How does a small protein hold on to a surface that is part exposed backbone, part greasy side chain and part charge? The backbone needs hydrogen-bond partners, the greasy patches need covering, and the charges need either water or a counterpart. That is the problem posed by this site on a bacterial DUF7768 domain-containing protein, and here a 77-residue minibinder takes it on. All structures and binding outcomes below are computational estimates, and none has been measured.

The target: MEKALAYVCCPSDAGKAKMQKYCRKIYELGYVPICPQFGFSPFLNEGEAEDMQAFQRMSHMVLRRCRMVVVCGKEMTGTMNTEISMADRLHIICTTLDGLIRIKEAQ

The starting binder: QNILFLNGNLTIEELERAKKAIEEGKLNFYISRKGIEKADKTALRIMKAIIEAAKNEEARKKAIEELEKRIEELKKQ

Predicted starting complex, target first:
């Protein structure tokens, strides 16, 4: 039985260490974390507007393939709000990572 | 088509909305830490079942059953 893909929704400037922790926890909860920062950022130049637009488009392409969106971190950016709105249109669940962890701890 | 925010304890109407959405495969839900902190043990069980509904068909059917059970419990009050 395949595990569900979970889109990692976080600020673009969260940093690799935080993104690794988010991905690890999502994996421990039984999902496949999909983090565009790990897949796309290494070959894109954030100083180039065209590359930043391509990053967004590619991120949205993978989001459409996910079964859920997991909101990570305490900051909410405009890009993250756009991703949450996409999840609503695609009829997939949004949840915060802190919320998922809290539910597990309360059992 | 608006997101249902799972915030604390759900009313019968909200539970029926959630059940219908899950039956249709439309998991338009938002669960946050604040919503969870307002929830009692029963509400947490329902929220967990809804989150798990995204995993597979068996989990989706289980979430529907949990919602039906809770709706029936509230109707008996």
């Amino acid at each position: 039985m395949e595990k569900a893909l979970a889109y990692v929704c976080c600020p673009s400037d969260a940093g690799k260490a935080k993104m690794q922790k988010y991905c690890r926890k999502i994996y421990e909860l039984g999902y496949v974390p999909i983090c565009p920062q790990f897949g796309f950022s290494p070959f894109l130049n954030e100083g180039e507007a065209e590359d930043m637009q391509a990053f967004q488009r590619m991120s949205h392409m993978v989001l459409r393939r996910c079964r859920m969106v997991v909101v990570c971190g305490k900051e909410m950016t405009g890009t993250m709000n756009t991703e949450i709105s996409m999840a609503d249109r695609l009829h997939i669940i949004c949840t915060t990572l802190d919320g998922l962890i809290r539910i597990k701890e309360a059992q | 088509q608006n997101i249902l925010f799972l915030n604390g304890n759900l009313t019968i109407e909200e539970l029926e909305r959630a059940k219908k959405a899950i039956e249709e495969g439309k998991l338009n839900f938002y669960i946050s830490r604040k919503g969870i902190e307002k929830a009692d043990k029963t509400a947490l069980r329902i929220m967990k079942a809804i989150i798990e509904a995204a995993k597979n068909e068996e989990a989706r059917k289980k979430a529907i059953e949990e919602l039906e059970k809770r709706i029936e419990e509230l109707k008996k009050q």

In the starting model, binder residues F29 to I31 form a strand that pairs with the target's backbone around C94 to T96. The binder's second helix lies against the target's C-terminal helix. Each mutant is made from the best design so far, the baseline, and compared with it.

We begin with M47L, in the binder's second helix, where methionine only grazes the target's I103. Taken alone, this mutant is predicted to bind far less tightly than the baseline. No reliable bound arrangement emerges, so there are no new contacts to inspect. Perhaps branched leucine cannot follow the path of the slimmer, more flexible methionine.

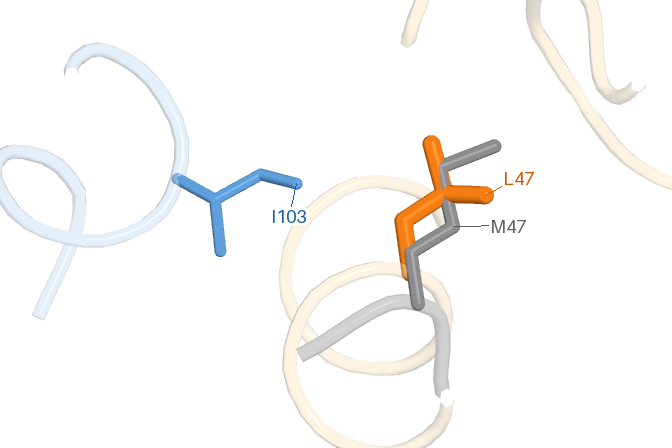
The M47L swap beside target I103, with the old side chain in gray, the new one in orange and target residues in blue. The close-ups each come from a single predicted structure, whose polar contacts are dashed; the description keeps to bonds found in a majority of the models.

N56D changes a binder loop residue that brushes the target's M1. Predicted binding improves, and this mutant becomes the baseline. The aspartate has no lasting target contact itself. Elsewhere, binder I31 and M47 now pack against target I103 and binder N28 against target D88, while hydrogen bonds from N28 to D88's backbone and from binder A54 to target R67 disappear. The benefit looks indirect, possibly a small change in how the binder sits.

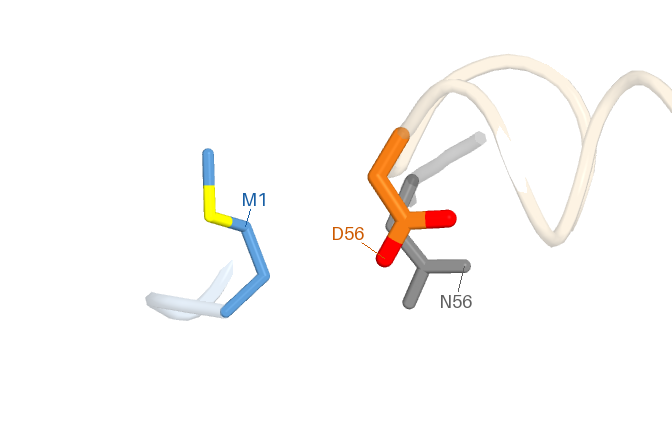
The N56D swap near target M1.

K26R alters the loop leading into the binder's strand, where lysine rests against the target's H91. The prediction here is much worse binding, with no convincing complex. Both side chains are positive, so the trouble may be arginine's broad, flat tip, though there are no contacts to confirm it.

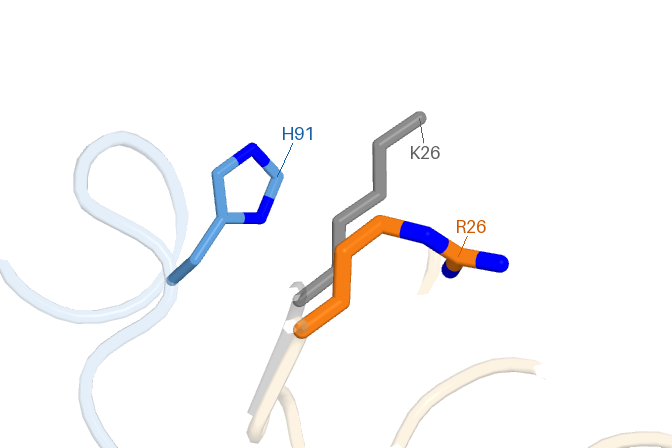
The K26R swap next to target H91.

Back in the second helix, I51Y replaces an isoleucine that packs against target I103. Given this swap, the binder is expected to fall far short of the baseline. The model finds no dependable way to dock it. A plausible reading is that this spot suits isoleucine's particular shape, which a long aromatic ring cannot imitate.

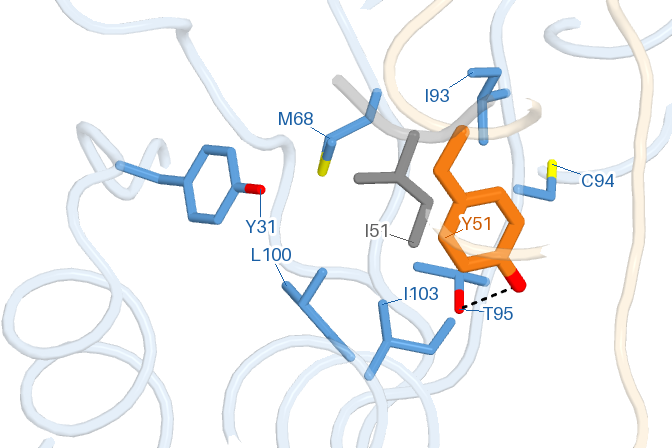
The I51Y swap among target residues including I93, L100 and I103.

S32M sits just past the binder's strand, where serine lightly touches target T96. The mutant comes out as a much weaker predicted binder, with no trustworthy placement on the target. A long side chain may be hard to accommodate so close to the paired backbones.

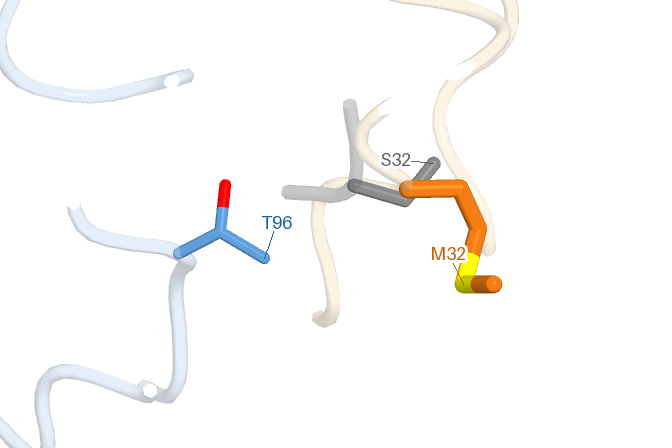
The S32M swap beside target T96.

Near the binder's N-terminus, I3V shortens a residue that packs against target D88 and hydrogen-bonds to it through the backbone. Per the model, binding drops sharply, and the complex is no longer predicted with confidence. Valine has the same backbone groups, so the missing carbon may matter for packing, either against the target or within the binder.

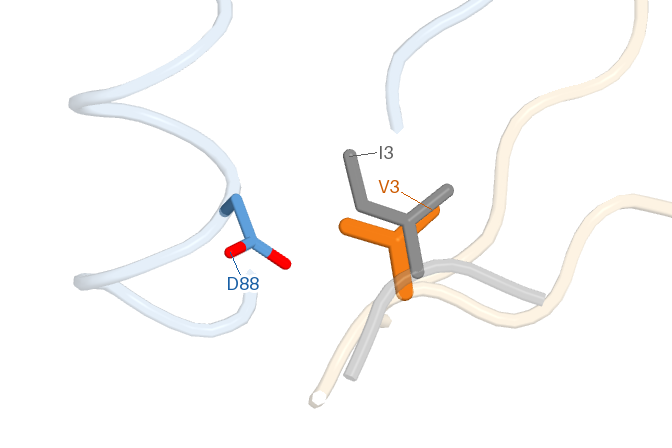
The I3V swap at target D88.

I51L revisits the binder isoleucine that lies against target I103, this time with an isomer. On its own, the swap is predicted to loosen binding greatly. Again, no credible complex forms. Leucine matches isoleucine in size and greasiness but branches one carbon farther out, so this result and the tyrosine's both suggest that shape is what counts.

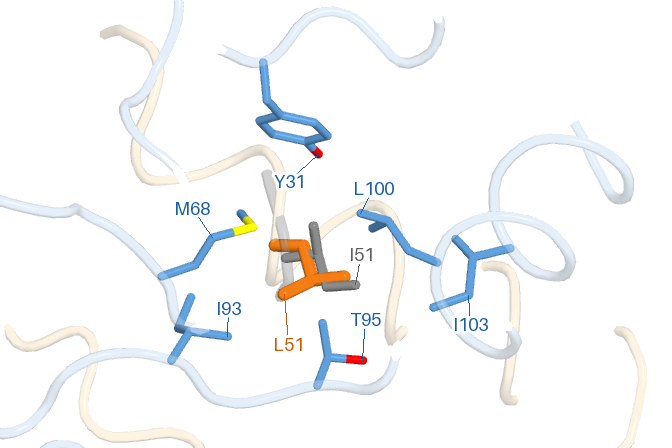
The I51L swap among target residues including I93, L100 and I103.

K55M changes the end of the second helix, where the lysine has no consistent target contact in the current baseline. Computed binding improves greatly, and the swap joins N56D in the baseline. Methionine nestles against target A4, Y31, R67 and M68. Binder R33 also settles against target G99 and R102, despite sharing R102's charge. The likely explanation is that a flexible, uncharged chain can fill a largely nonpolar patch where lysine's charge is unwelcome, especially beside R67.

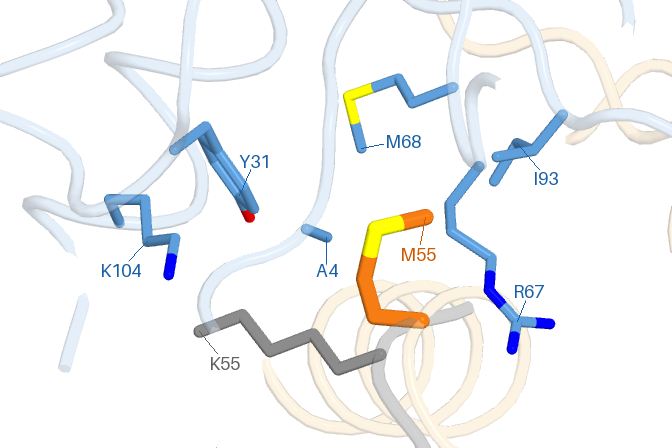
The K55M swap with target A4, Y31, R67 and M68.

M55F puts an aromatic ring in place of that methionine, with its contacts to target A4, Y31, R67 and M68. This time the modelled verdict is far worse binding. Phenylalanine keeps A4 and Y31 but loses R67 and M68. Some contacts appear elsewhere, while binder I3 gives up its backbone hydrogen bond to target D88. Being hydrophobic is apparently not enough, and a rigid ring may be unable to follow the patch's contours.

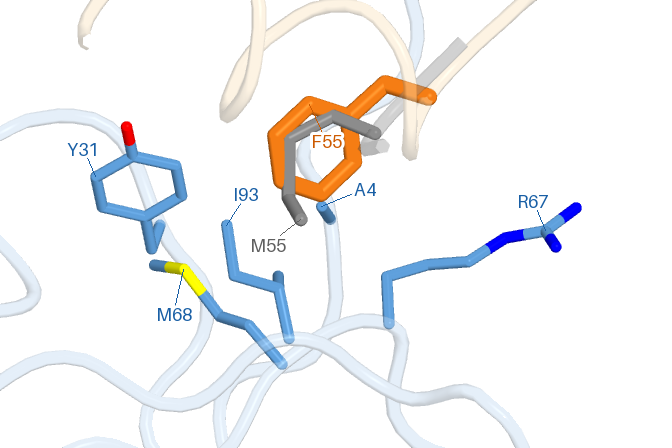
The M55F swap with target A4, Y31, R67 and M68.

I31M is in the binder's strand. The isoleucine pairs its backbone with target C94 and T96 and packs against T95 and I103. With this swap, binding is expected to fall well below the baseline. Methionine still contacts C94 and T95 and picks up I93, but the T96 pairing and I103 contact go, as does binder R33's backbone bond to T96. Isoleucine's branch near the backbone favors strand geometry, and without it this end of the pairing may fray.

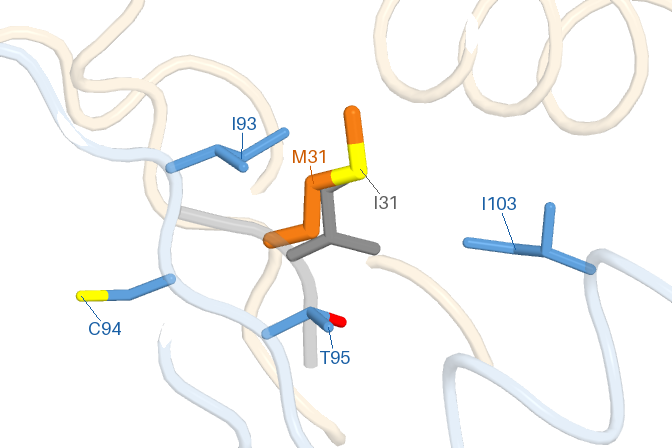
The I31M swap with target I93, C94, T95 and I103.

I31Q makes the same strand position polar, replacing the isoleucine that contacts target C94 to T96 and I103. The result is a far weaker predicted binder. Glutamine merely skims C94 and T96, and the binder shifts, losing L27's backbone pairing with target I93 and making new contacts with target R102. Like methionine, glutamine lacks the early branch, and its amide is probably a poor partner for I103 as well.

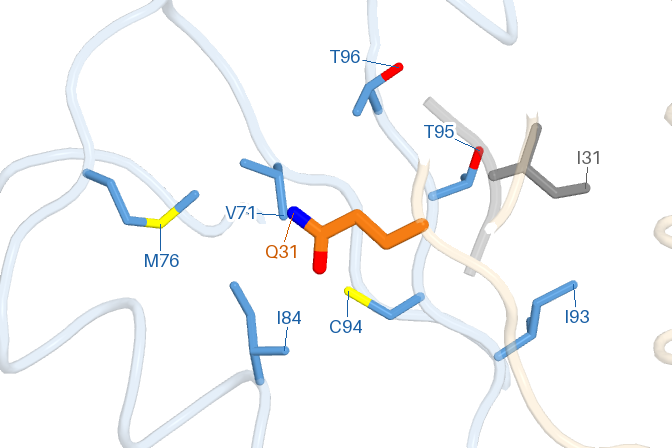
The I31Q swap with target residues including C94, T95 and T96.

K48A trims a lysine in the second helix that packs against target I103. Modelled binding moves upward, and the baseline now carries K48A/K55M/N56D. Alanine contacts target Q107, and binder E52, one helical turn along, forms a salt bridge with target K104. Removing a long, positive side chain may free E52 to make that pair, and alanine also suits a helix.

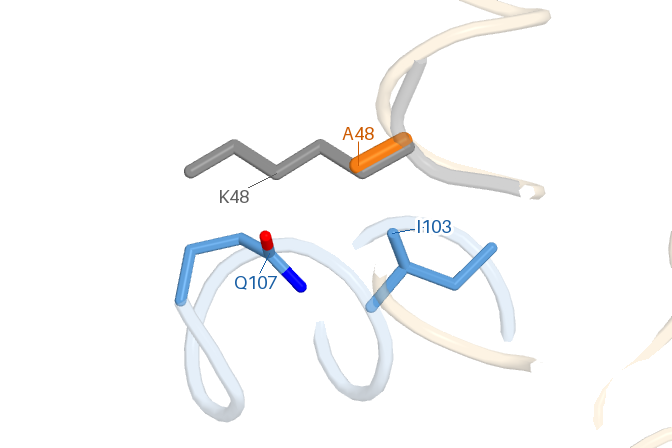
The K48A swap near target I103 and Q107.

E52K reverses the charge of the binder glutamate paired with target K104. Taken alone, it is predicted to weaken binding considerably. The salt bridge is gone, and the lysine makes only glancing contact with target Q107. An unfavorable approach between binder R60 and target R67 also disappears, but evidently does not compensate. The simplest inference is that K104 prefers a negative neighbor.

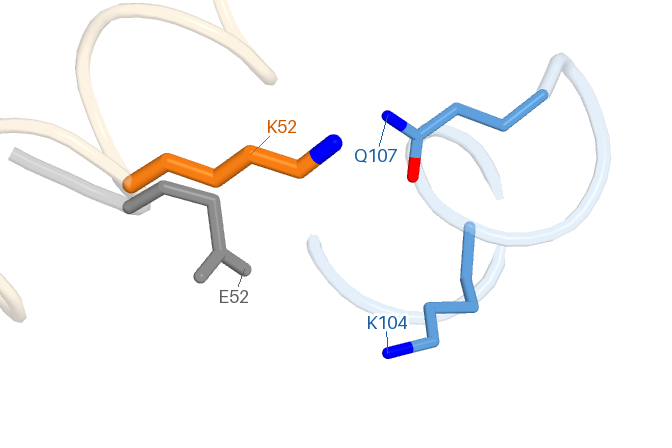
The E52K swap near target K104 and Q107.

L27A shrinks a residue just ahead of the binder's strand, whose backbone pairs with target I93. Predicted binding deteriorates badly. Alanine keeps that pairing, while binder N28 and R33 trade packing contacts for polar ones. These changes do not clearly explain the loss. Leucine may help hold the binder's own loop in shape.

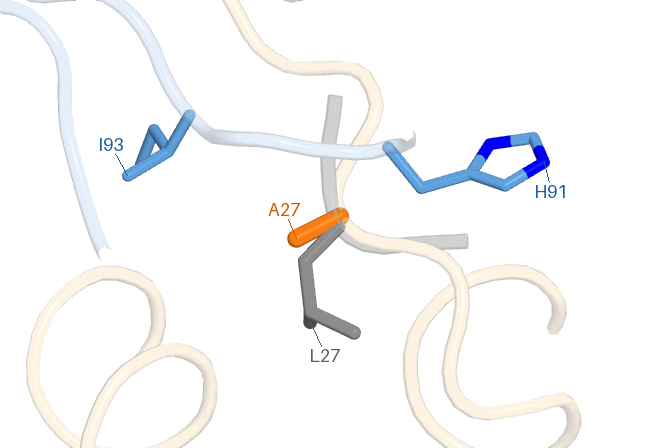
The L27A swap near target H91 and I93.

S32D adds a negative charge at the binder serine that now grazes target T96 and G99. Here the model says binding stays about the same, so the baseline keeps its serine. Aspartate packs against T96, with no other notable changes. A short side chain seems to fit even when charged, but the closer contact brings no evident gain.

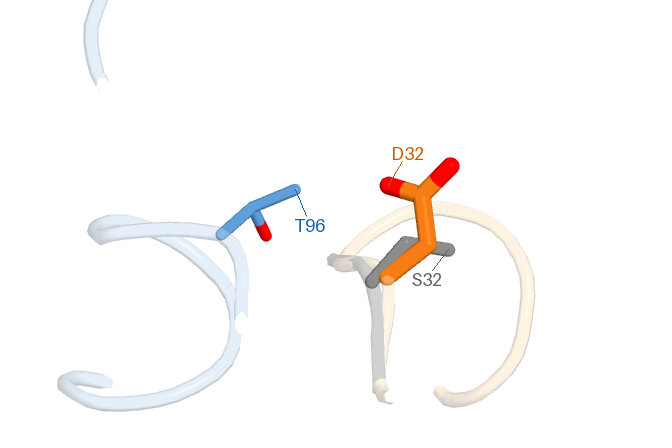
The S32D swap beside target T96.

S32E offers the same charge on a longer chain, again replacing the serine beside target T96 and G99. This mutant is expected to trail the baseline by a wide margin. Glutamate hardly contacts T96, and binder R33 loses its packing on target G99 and R102 while gaining a salt bridge with target D98. Since serine and aspartate are tolerated and methionine and glutamate are not, length looks more important than charge.

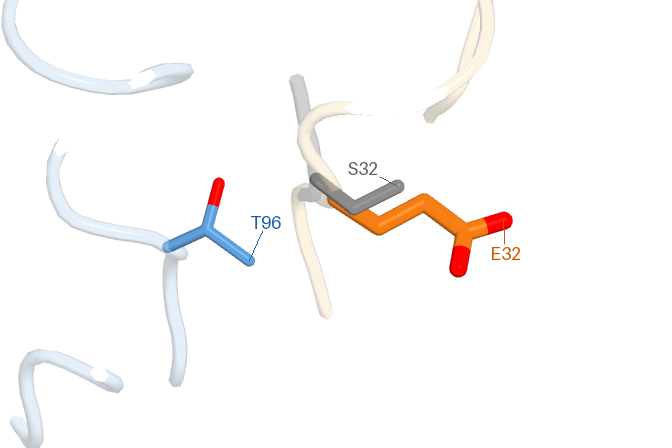
The S32E swap beside target T96.

The best design overall is K48A/K55M/N56D. It is predicted to bind far better than the starting binder, and its interface is modelled with confidence.

Its sequence: QNILFLNGNLTIEELERAKKAIEEGKLNFYISRKGIEKADKTALRIMAAIIEAAMDEEARKKAIEELEKRIEELKKQ

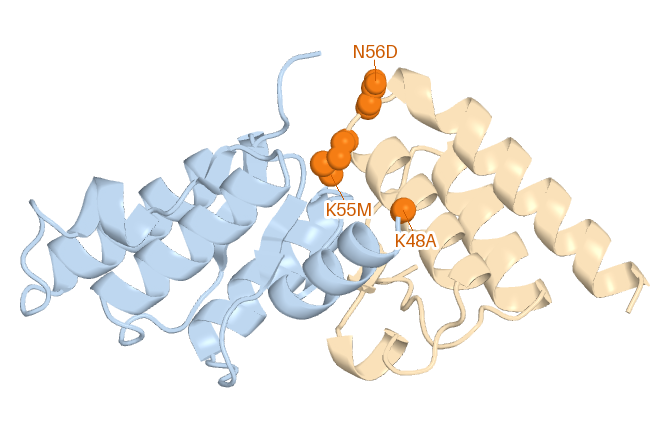
The final complex, with the target in pale blue, the binder in pale orange and the side chains that differ from the start as orange spheres.

So what does this target want? The predictions favor backbone pairing along its I93 to T96, supplied by binder L27, F29, I31 and R33. Isoleucine is preferred at binder position 31, where it both pairs and packs against target I103. Binder I36, M47 and I51 also gather around I103, and at 47 and 51 even a change to leucine is strongly disfavored. Toward target D88 and H91, the models favor keeping binder I3, K26 and L27 as they are.

Along the binder's second helix, the predictions favor a small alanine at 48, a negative charge at 52 facing target K104, and a flexible methionine at 55 for the patch formed by target A4, Y31, R67 and M68. Aspartate just beyond, at 56, seems to help indirectly. They disfavor long side chains at binder position 32, aromatic rings at 51 and 55, and lysine at 48, 52 or 55. Above all, they caution against assuming that a similar side chain will do, because much of this site appears to be sensitive to exact shape.